Scientist: The target is a DUF1573 domain-containing protein from Flammeovirgaceae, possibly just one domain of it, and the binder is a nanobody.

Target sequence: MKIITKYILLFSLFLLTSLSHAQENEEDWQELSIQDGVEFVWMKTSSKISGNLNVVIKVKNTNPYKVFVAFEPTFICSEDKEENQPKEEIYLEADTEPSLHSFRVCTLENEPSVELKNLIIRKEN

Starting nanobody: QVQLVESGGGSVQAGGSLRLSCAASGSISSFYLVGWFRQAPGKEREGVAALRTGDGSTYYANSVKGRFTVSLDNAKNTVYLQMNSLKPEDTALYYCAATKYRTRNPLDFILYQYWGQGTQVTVSA

A model of the two together, with the target as the first chain:
Amino acid sequence: MKIITKYILLFSLFLLTSLSHAQENEEDWQELSIQDGVEFVWMKTSSKISGNLNVVIKVKNTNPYKVFVAFEPTFICSEDKEENQPKEEIYLEADTEPSLHSFRVCTLENEPSVELKNLIIRKEN
Amino acid sequence: QVQLVESGGGSVQAGGSLRLSCAASGSISSFYLVGWFRQAPGKEREGVAALRTGDGSTYYANSVKGRFTVSLDNAKNTVYLQMNSLKPEDTALYYCAATKYRTRNPLDFILYQYWGQGTQVTVSA
Repeated sequence: MKIITKYILLFSLFLLTSLSHAQENEEDWQELSIQDGVEFVWMKTSSKISGNLNVVIKVKNTNPYKVFVAFEPTFICSEDKEENQPKEEIYLEADTEPSLHSFRVCTLENEPSVELKNLIIRKEN
Repeated sequence: QVQLVESGGGSVQAGGSLRLSCAASGSISSFYLVGWFRQAPGKEREGVAALRTGDGSTYYANSVKGRFTVSLDNAKNTVYLQMNSLKPEDTALYYCAATKYRTRNPLDFILYQYWGQGTQVTVSA
């Protein structure tokens, strides 16, 4: 059991891992920003039906106090193409589950980047 | 590990009714949102109805308002979708889903973490 068995094992593991990651491991987050105890990460998946990327920004409050968070996500789809999104505002309690914010952006682009413009983080209480 | 299992799908003539059930292996009250989604061939998966577990707030797609009702039975750890006045356009694979994350878009499928395998609903003219 040498070269052929090794490839069969690797191929089978890849298939199982891909199916499992599609069903069980849905958290493929990239770091975006950490500011004032608030963590921003994001992930993307493509849609073949719409042709857009489905983008989610996750916002987590790690402070021991309530915060107000506001930001305007801008997606850079290519060198000359940006897609600005409406302002997002949320209150996050201490120790609460993160907030998720979804967007459909960047038709046919594979490697967009994101910027958080007009970021406000304010202690509440 | 959370598992969601749908049941109650089937074939019915237009104007008929079906009730879908979603049993969860973990406590449904531990999620922020539970909901029903559907996908027809060649179409994007779309939100149908959702329920916020903390206060019982419900959300419906415009296409199903007044015909569909989502409900939660905490004692049975089960989410229901009562579907009345069914139309051929309601034909789809129906999924139960849940998320622990906060969101302002309760019918956006990209924001849900846990999914069932789906149950088929077919409505004949």

Where is the site?

Colleague: Mostly on the target's strands, around Asn54 to Lys58, Glu88 to Ile90 and Ser99 to Arg104, plus nearby loops. The nanobody approaches mainly through its CDR3 loop. Numbering is sequential along each chain, not an antibody scheme. All structures and binding effects here are computed, not measured.

Scientist: What does R102I/T103S/N105K in CDR3 do?

Colleague: Predicted binding is greatly improved, making this the working design. Like arginine, Ile102 forms backbone hydrogen bonds with the target's Pro98 and Leu100, but it adds packing against Thr96. Its branched side chain may suit that strand-like pairing. Position 103 still grazes Leu100, Lys105 bonds to the target's Ser102 backbone, and the binder's Arg104 loses its salt bridge to Glu88. No single mutation can take the credit.

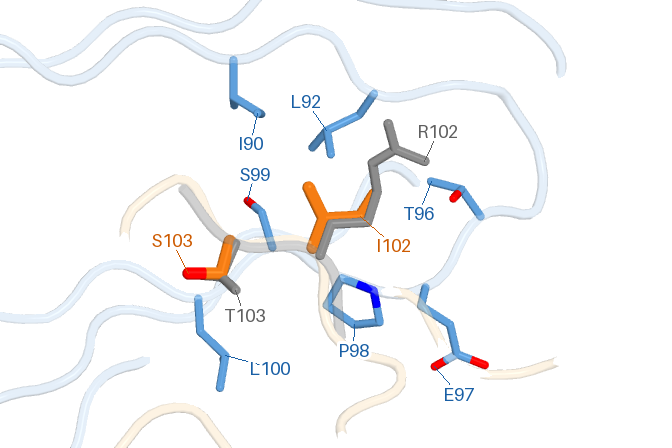
R102I and T103S near Thr96, Pro98 and Leu100, with old side chains gray, new ones orange and target residues blue. These views use one predicted model apiece and draw its polar contacts as dashes; only those that persist from model to model count as bonds in the text.

Scientist: And S103N on top of that?

Colleague: Predicted binding is improved, so it is carried forward. Both serine and asparagine only brush the target's Leu100, leaving the gain unexplained.

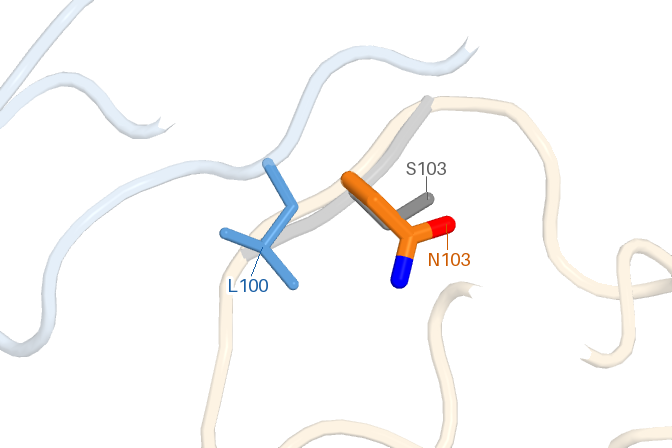
S103N beside the target's Leu100.

Scientist: What about Y101L?

Colleague: It is predicted to destabilize the complex severely, and the working design stands. Tyr101 lies against the target's Lys58, Pro98 and Leu100, whereas the leucine variant has no reliable pose. Hydrophobicity alone apparently cannot replace tyrosine's shape.

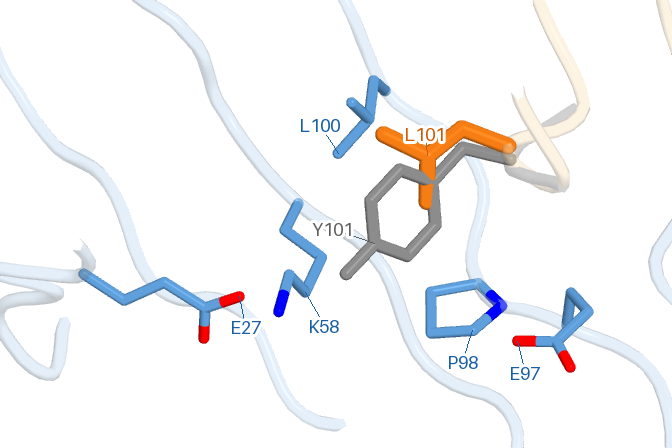
Y101L overlaid on the earlier pose, near the target's Lys58, Pro98 and Leu100.

Scientist: How does I102R/D108E/I110L fare?

Colleague: Predicted binding is sharply reduced, so it is dropped. The pose shifts, and Arg102 keeps the backbone bonds but loses isoleucine's packing on the target's Ile90 and Ser99. Asp108 hydrogen-bonds to the target's Ser102 and forms a salt bridge with its Arg104; the longer glutamate hardly reaches either. Ile110 covers those two residues plus Asn54 and Val56, while leucine keeps only Asn54.

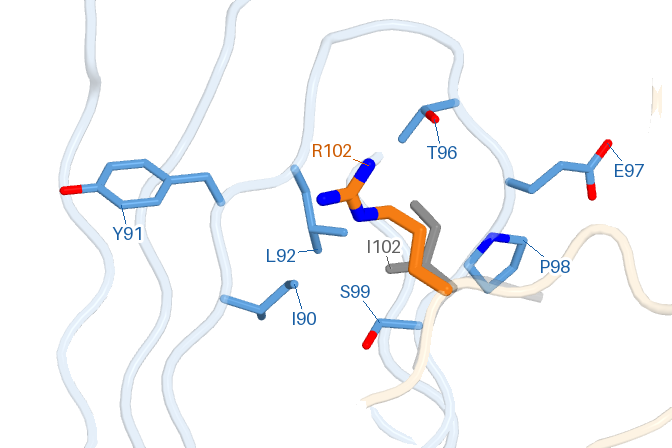
I102R near the target's Ile90, Pro98 and Ser99.

Scientist: And Y101R/I110Q/L111H?

Colleague: Predicted binding is greatly reduced, with no dependable pose, and we keep the working design. The original side chains, including Leu111, collectively cover the target's Val56 and Leu100, a greasy patch that probably suits polar replacements poorly.

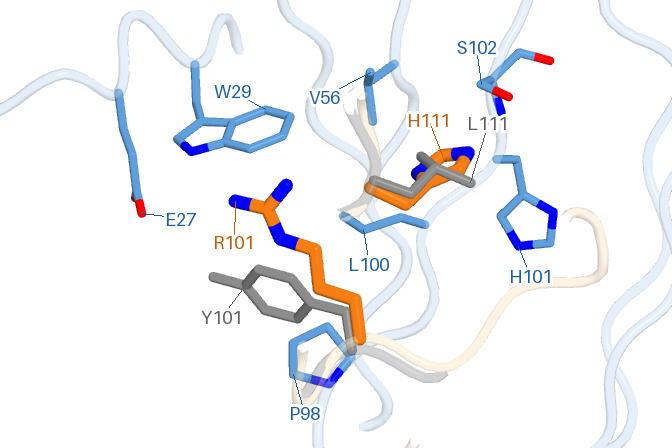
Y101R and L111H overlaid on the earlier pose, near the target's Val56, Pro98 and Leu100.

Scientist: What happens with Y101H/R104N/K105D?

Colleague: It is predicted to destabilize the complex strongly and is set aside. In a different pose, His101 leaves the target's Lys58 and Pro98 for Val56 and Ser102, retaining Leu100. Binder position 104 moves from skimming Glu89 and Ile90 to packing on Pro86, and Asp105 loses lysine's hydrogen bond.

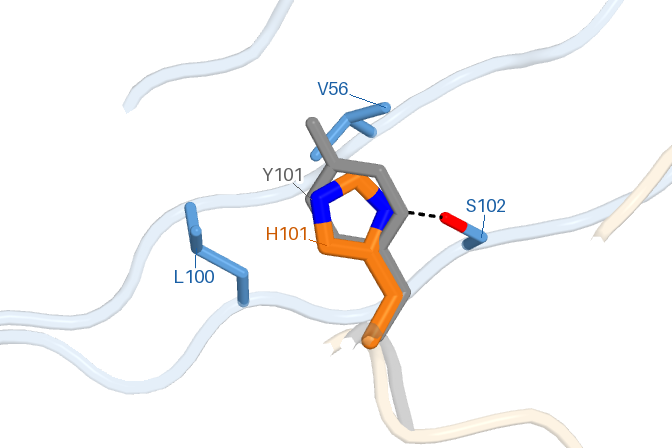
Y101H near the target's Val56, Leu100 and Ser102, with the old binder overlaid on the new pose.

Scientist: What about K100S/I110L/L111I?

Colleague: Predicted binding is heavily reduced, so the working design stays. Although the pose shifts, Ser100 still meets the target's Glu97, and Leu110 keeps isoleucine's partners. Ile111, however, holds only Leu100, losing Val56 and Ser102. Branching closer to the backbone may spoil the fit, though that mutation isn't isolated.

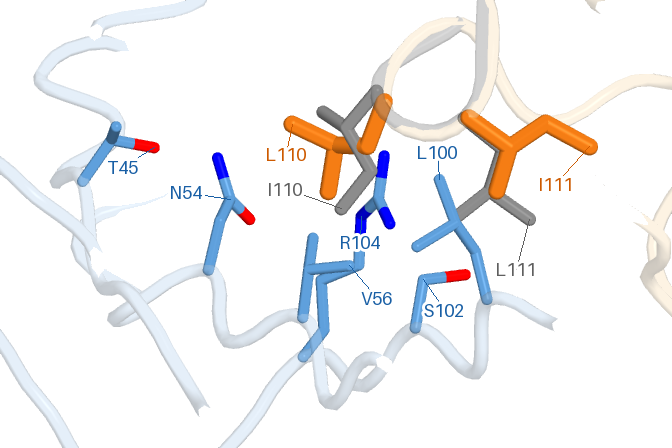
I110L and L111I near the target's Asn54, Val56 and Leu100, with the old binder overlaid on the new pose.

Scientist: And N103L/F109Y/Y114T?

Colleague: This is predicted to stabilize the complex and becomes the working design. Leu103 packs against the target's Leu100, which asparagine only grazed, plausibly a better hydrophobic match. Tyr109 adds a faint touch on Ser47, and position 114 has no lasting contact either way. The binder's Ile102 and Arg104 also gain packing on Thr96 and Ile90, respectively. The individual contributions can't be separated.

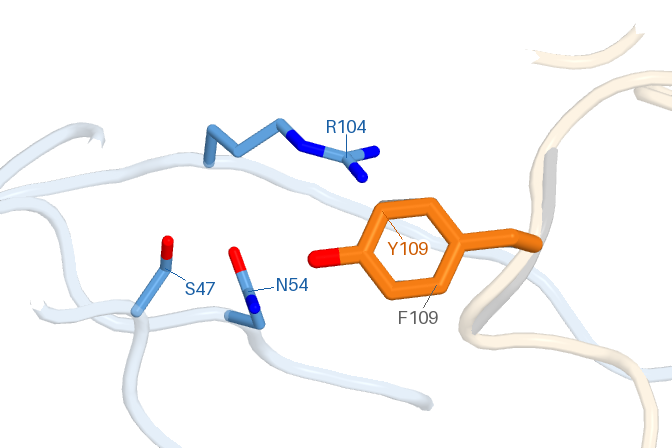
F109Y near the target's Ser47, Asn54 and Arg104, with the old binder overlaid on the new pose.

Scientist: What does L111F do?

Colleague: Predicted binding is drastically reduced, so leucine stays. It nestles against the target's Val56, Leu100 and Ser102, while the phenylalanine variant finds no convincing pose. This spot seems selective for shape as well as hydrophobicity.

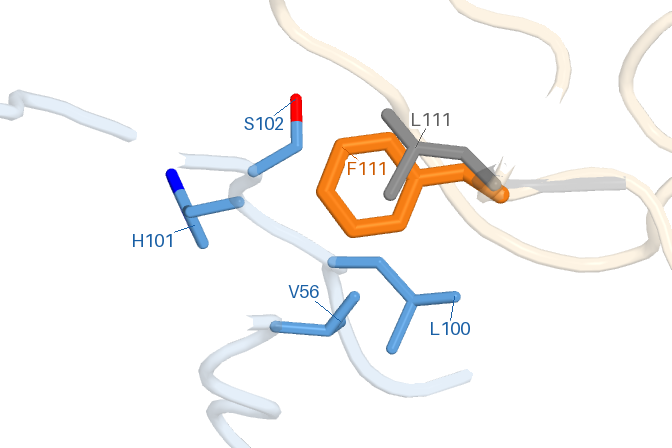
L111F overlaid on the earlier pose, near the target's Val56, Leu100 and Ser102.

Scientist: How about K100N/R104Y/I110V?

Colleague: It is predicted to destabilize the complex substantially and isn't kept. Tyr104 preserves arginine's bond to the target's Glu89 backbone and adds a backbone bond with Leu100. But Asn100 loses Glu97, the smaller Val110 retains only Asn54, and Ile102 slips off Thr96. Those losses may outweigh the extra bond.

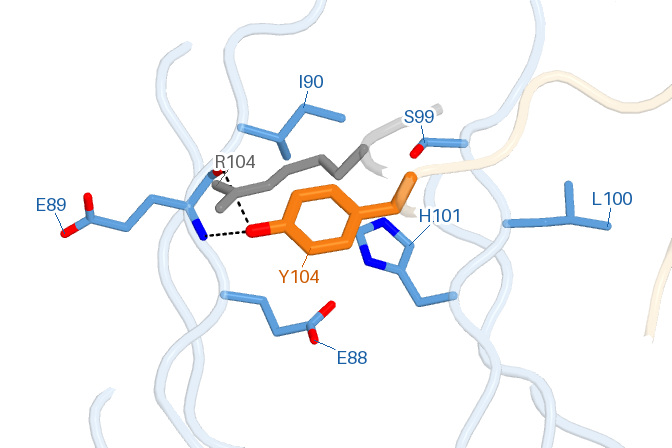
R104Y near the target's Glu88, Glu89, Leu100 and His101.

Scientist: And R104S alone?

Colleague: Predicted binding is essentially unchanged, and the working design keeps arginine. Serine gives up the target's Glu89 and Ile90, stays against His101 and gains hydrogen bonds to the Leu100 backbone. The trade suggests that a long, positive side chain is dispensable here.

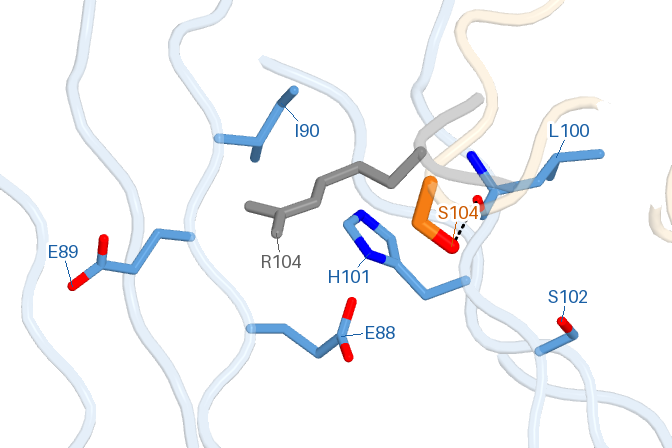
R104S near the target's Glu89, Ile90, Leu100 and His101.

Scientist: What about Y101W/I102V/Y109V?

Colleague: Predicted binding is much reduced, so it is discarded. The pose shifts, and the bulkier Trp101 meets the target's Trp29 and Leu100, losing Pro98 and tyrosine's hydrogen bond to Lys58. Val102 keeps the backbone pairing but swaps Thr96 for Glu97, and Val109 only skims Ser50. The binder also loses Asp108's salt bridge and Ile110's packing on Val56 and Ser102.

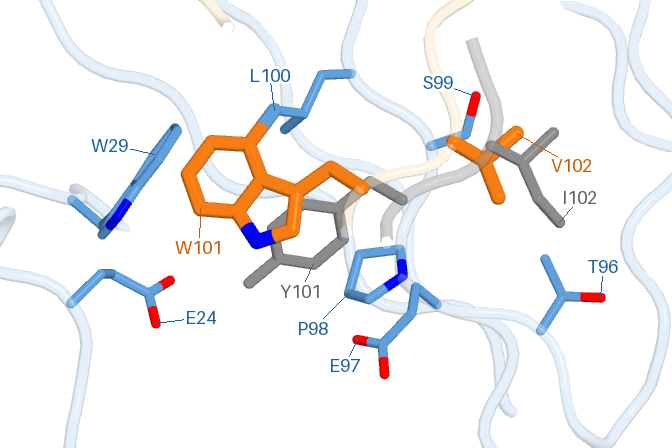
I102V and Y101W near the target's Trp29, Glu97, Pro98 and Leu100.

Scientist: And I102E/K105S/L111Y?

Colleague: It is predicted to destabilize the complex badly, leaving the working design in place. No trustworthy pose emerges. Glutamate puts charge where isoleucine packs, serine replaces a hydrogen-bonding lysine, and tyrosine may fit leucine's spot as poorly as phenylalanine.

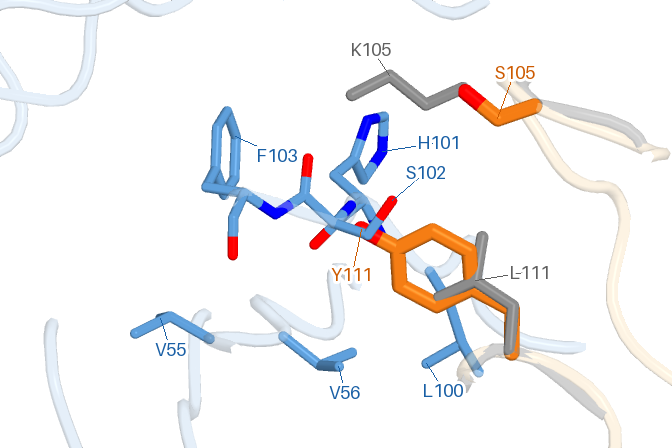
L111Y and K105S overlaid on the earlier pose, near the target's Val56, Leu100 and Ser102.

Scientist: How does L103I/R104K/L111R do?

Colleague: Predicted binding is steeply reduced, with the pose unresolved, so it goes no further. The first two mutations are conservative. I suspect Arg111, which would bring charge against the target's Val56 and Leu100.

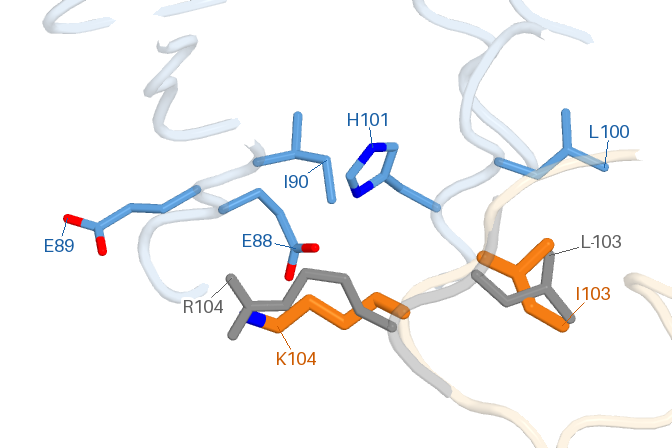
R104K and L103I overlaid on the earlier pose, near the target's Glu89, Ile90 and Leu100.

Scientist: And Y101L/I102R/L111G?

Colleague: Again, predicted binding is greatly reduced, with no credible pose, and the working design holds. Y101L is already damaging alone, and glycine removes the side chain covering the target's Val56.

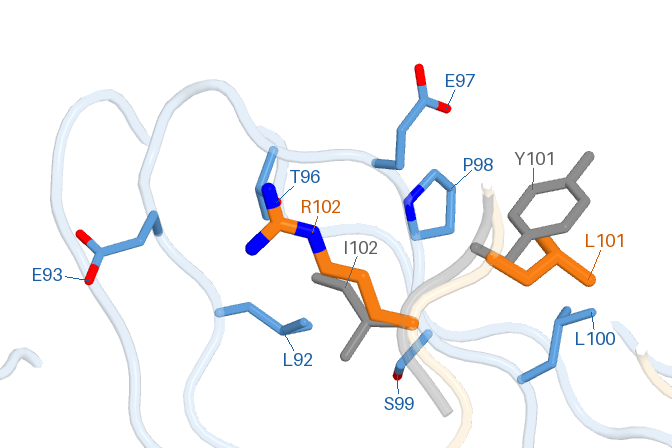
I102R and Y101L overlaid on the earlier pose, near the target's Thr96, Pro98 and Leu100.

Scientist: Which design is best overall?

Colleague: The one carrying R102I/T103L/N105K/F109Y/Y114T relative to the start. Its predicted binding is greatly improved, and its modelled interface is confident.

Final nanobody: QVQLVESGGGSVQAGGSLRLSCAASGSISSFYLVGWFRQAPGKEREGVAALRTGDGSTYYANSVKGRFTVSLDNAKNTVYLQMNSLKPEDTALYYCAATKYILRKPLDYILYQTWGQGTQVTVSA

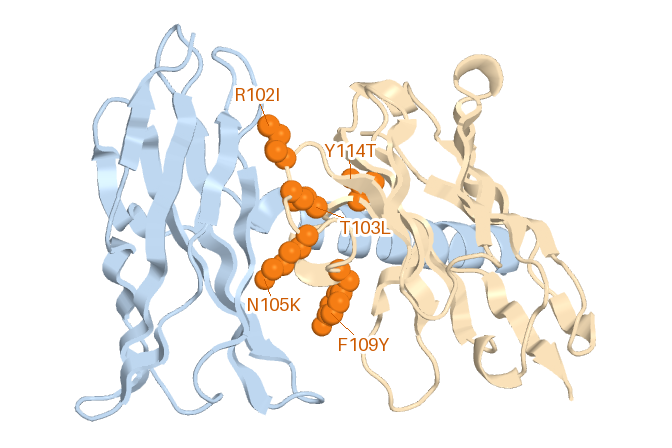
The final complex, with the target pale blue, the binder pale orange and side chains differing from the start as orange spheres.

Scientist: So what does this target want?

Colleague: The predictions favor a CDR3 that pairs its backbone with the target's Pro98 and Leu100 and surrounds Leu100 and Val56 with well-fitting hydrophobic side chains. The binder's Tyr101 and Leu111 have the clearest support, since a single mutation at either is very costly. Ile102, Leu103 and Ile110 supply further packing, while Lys105 and the short, acidic Asp108 engage the target's Ser102, with Asp108 also pairing with its Arg104. That evidence comes from combined mutations. Binder position 104 accepts arginine or serine. Avoid leucine at 101 and aromatic rings at 111, and be wary of charge or altered branching at the packing positions.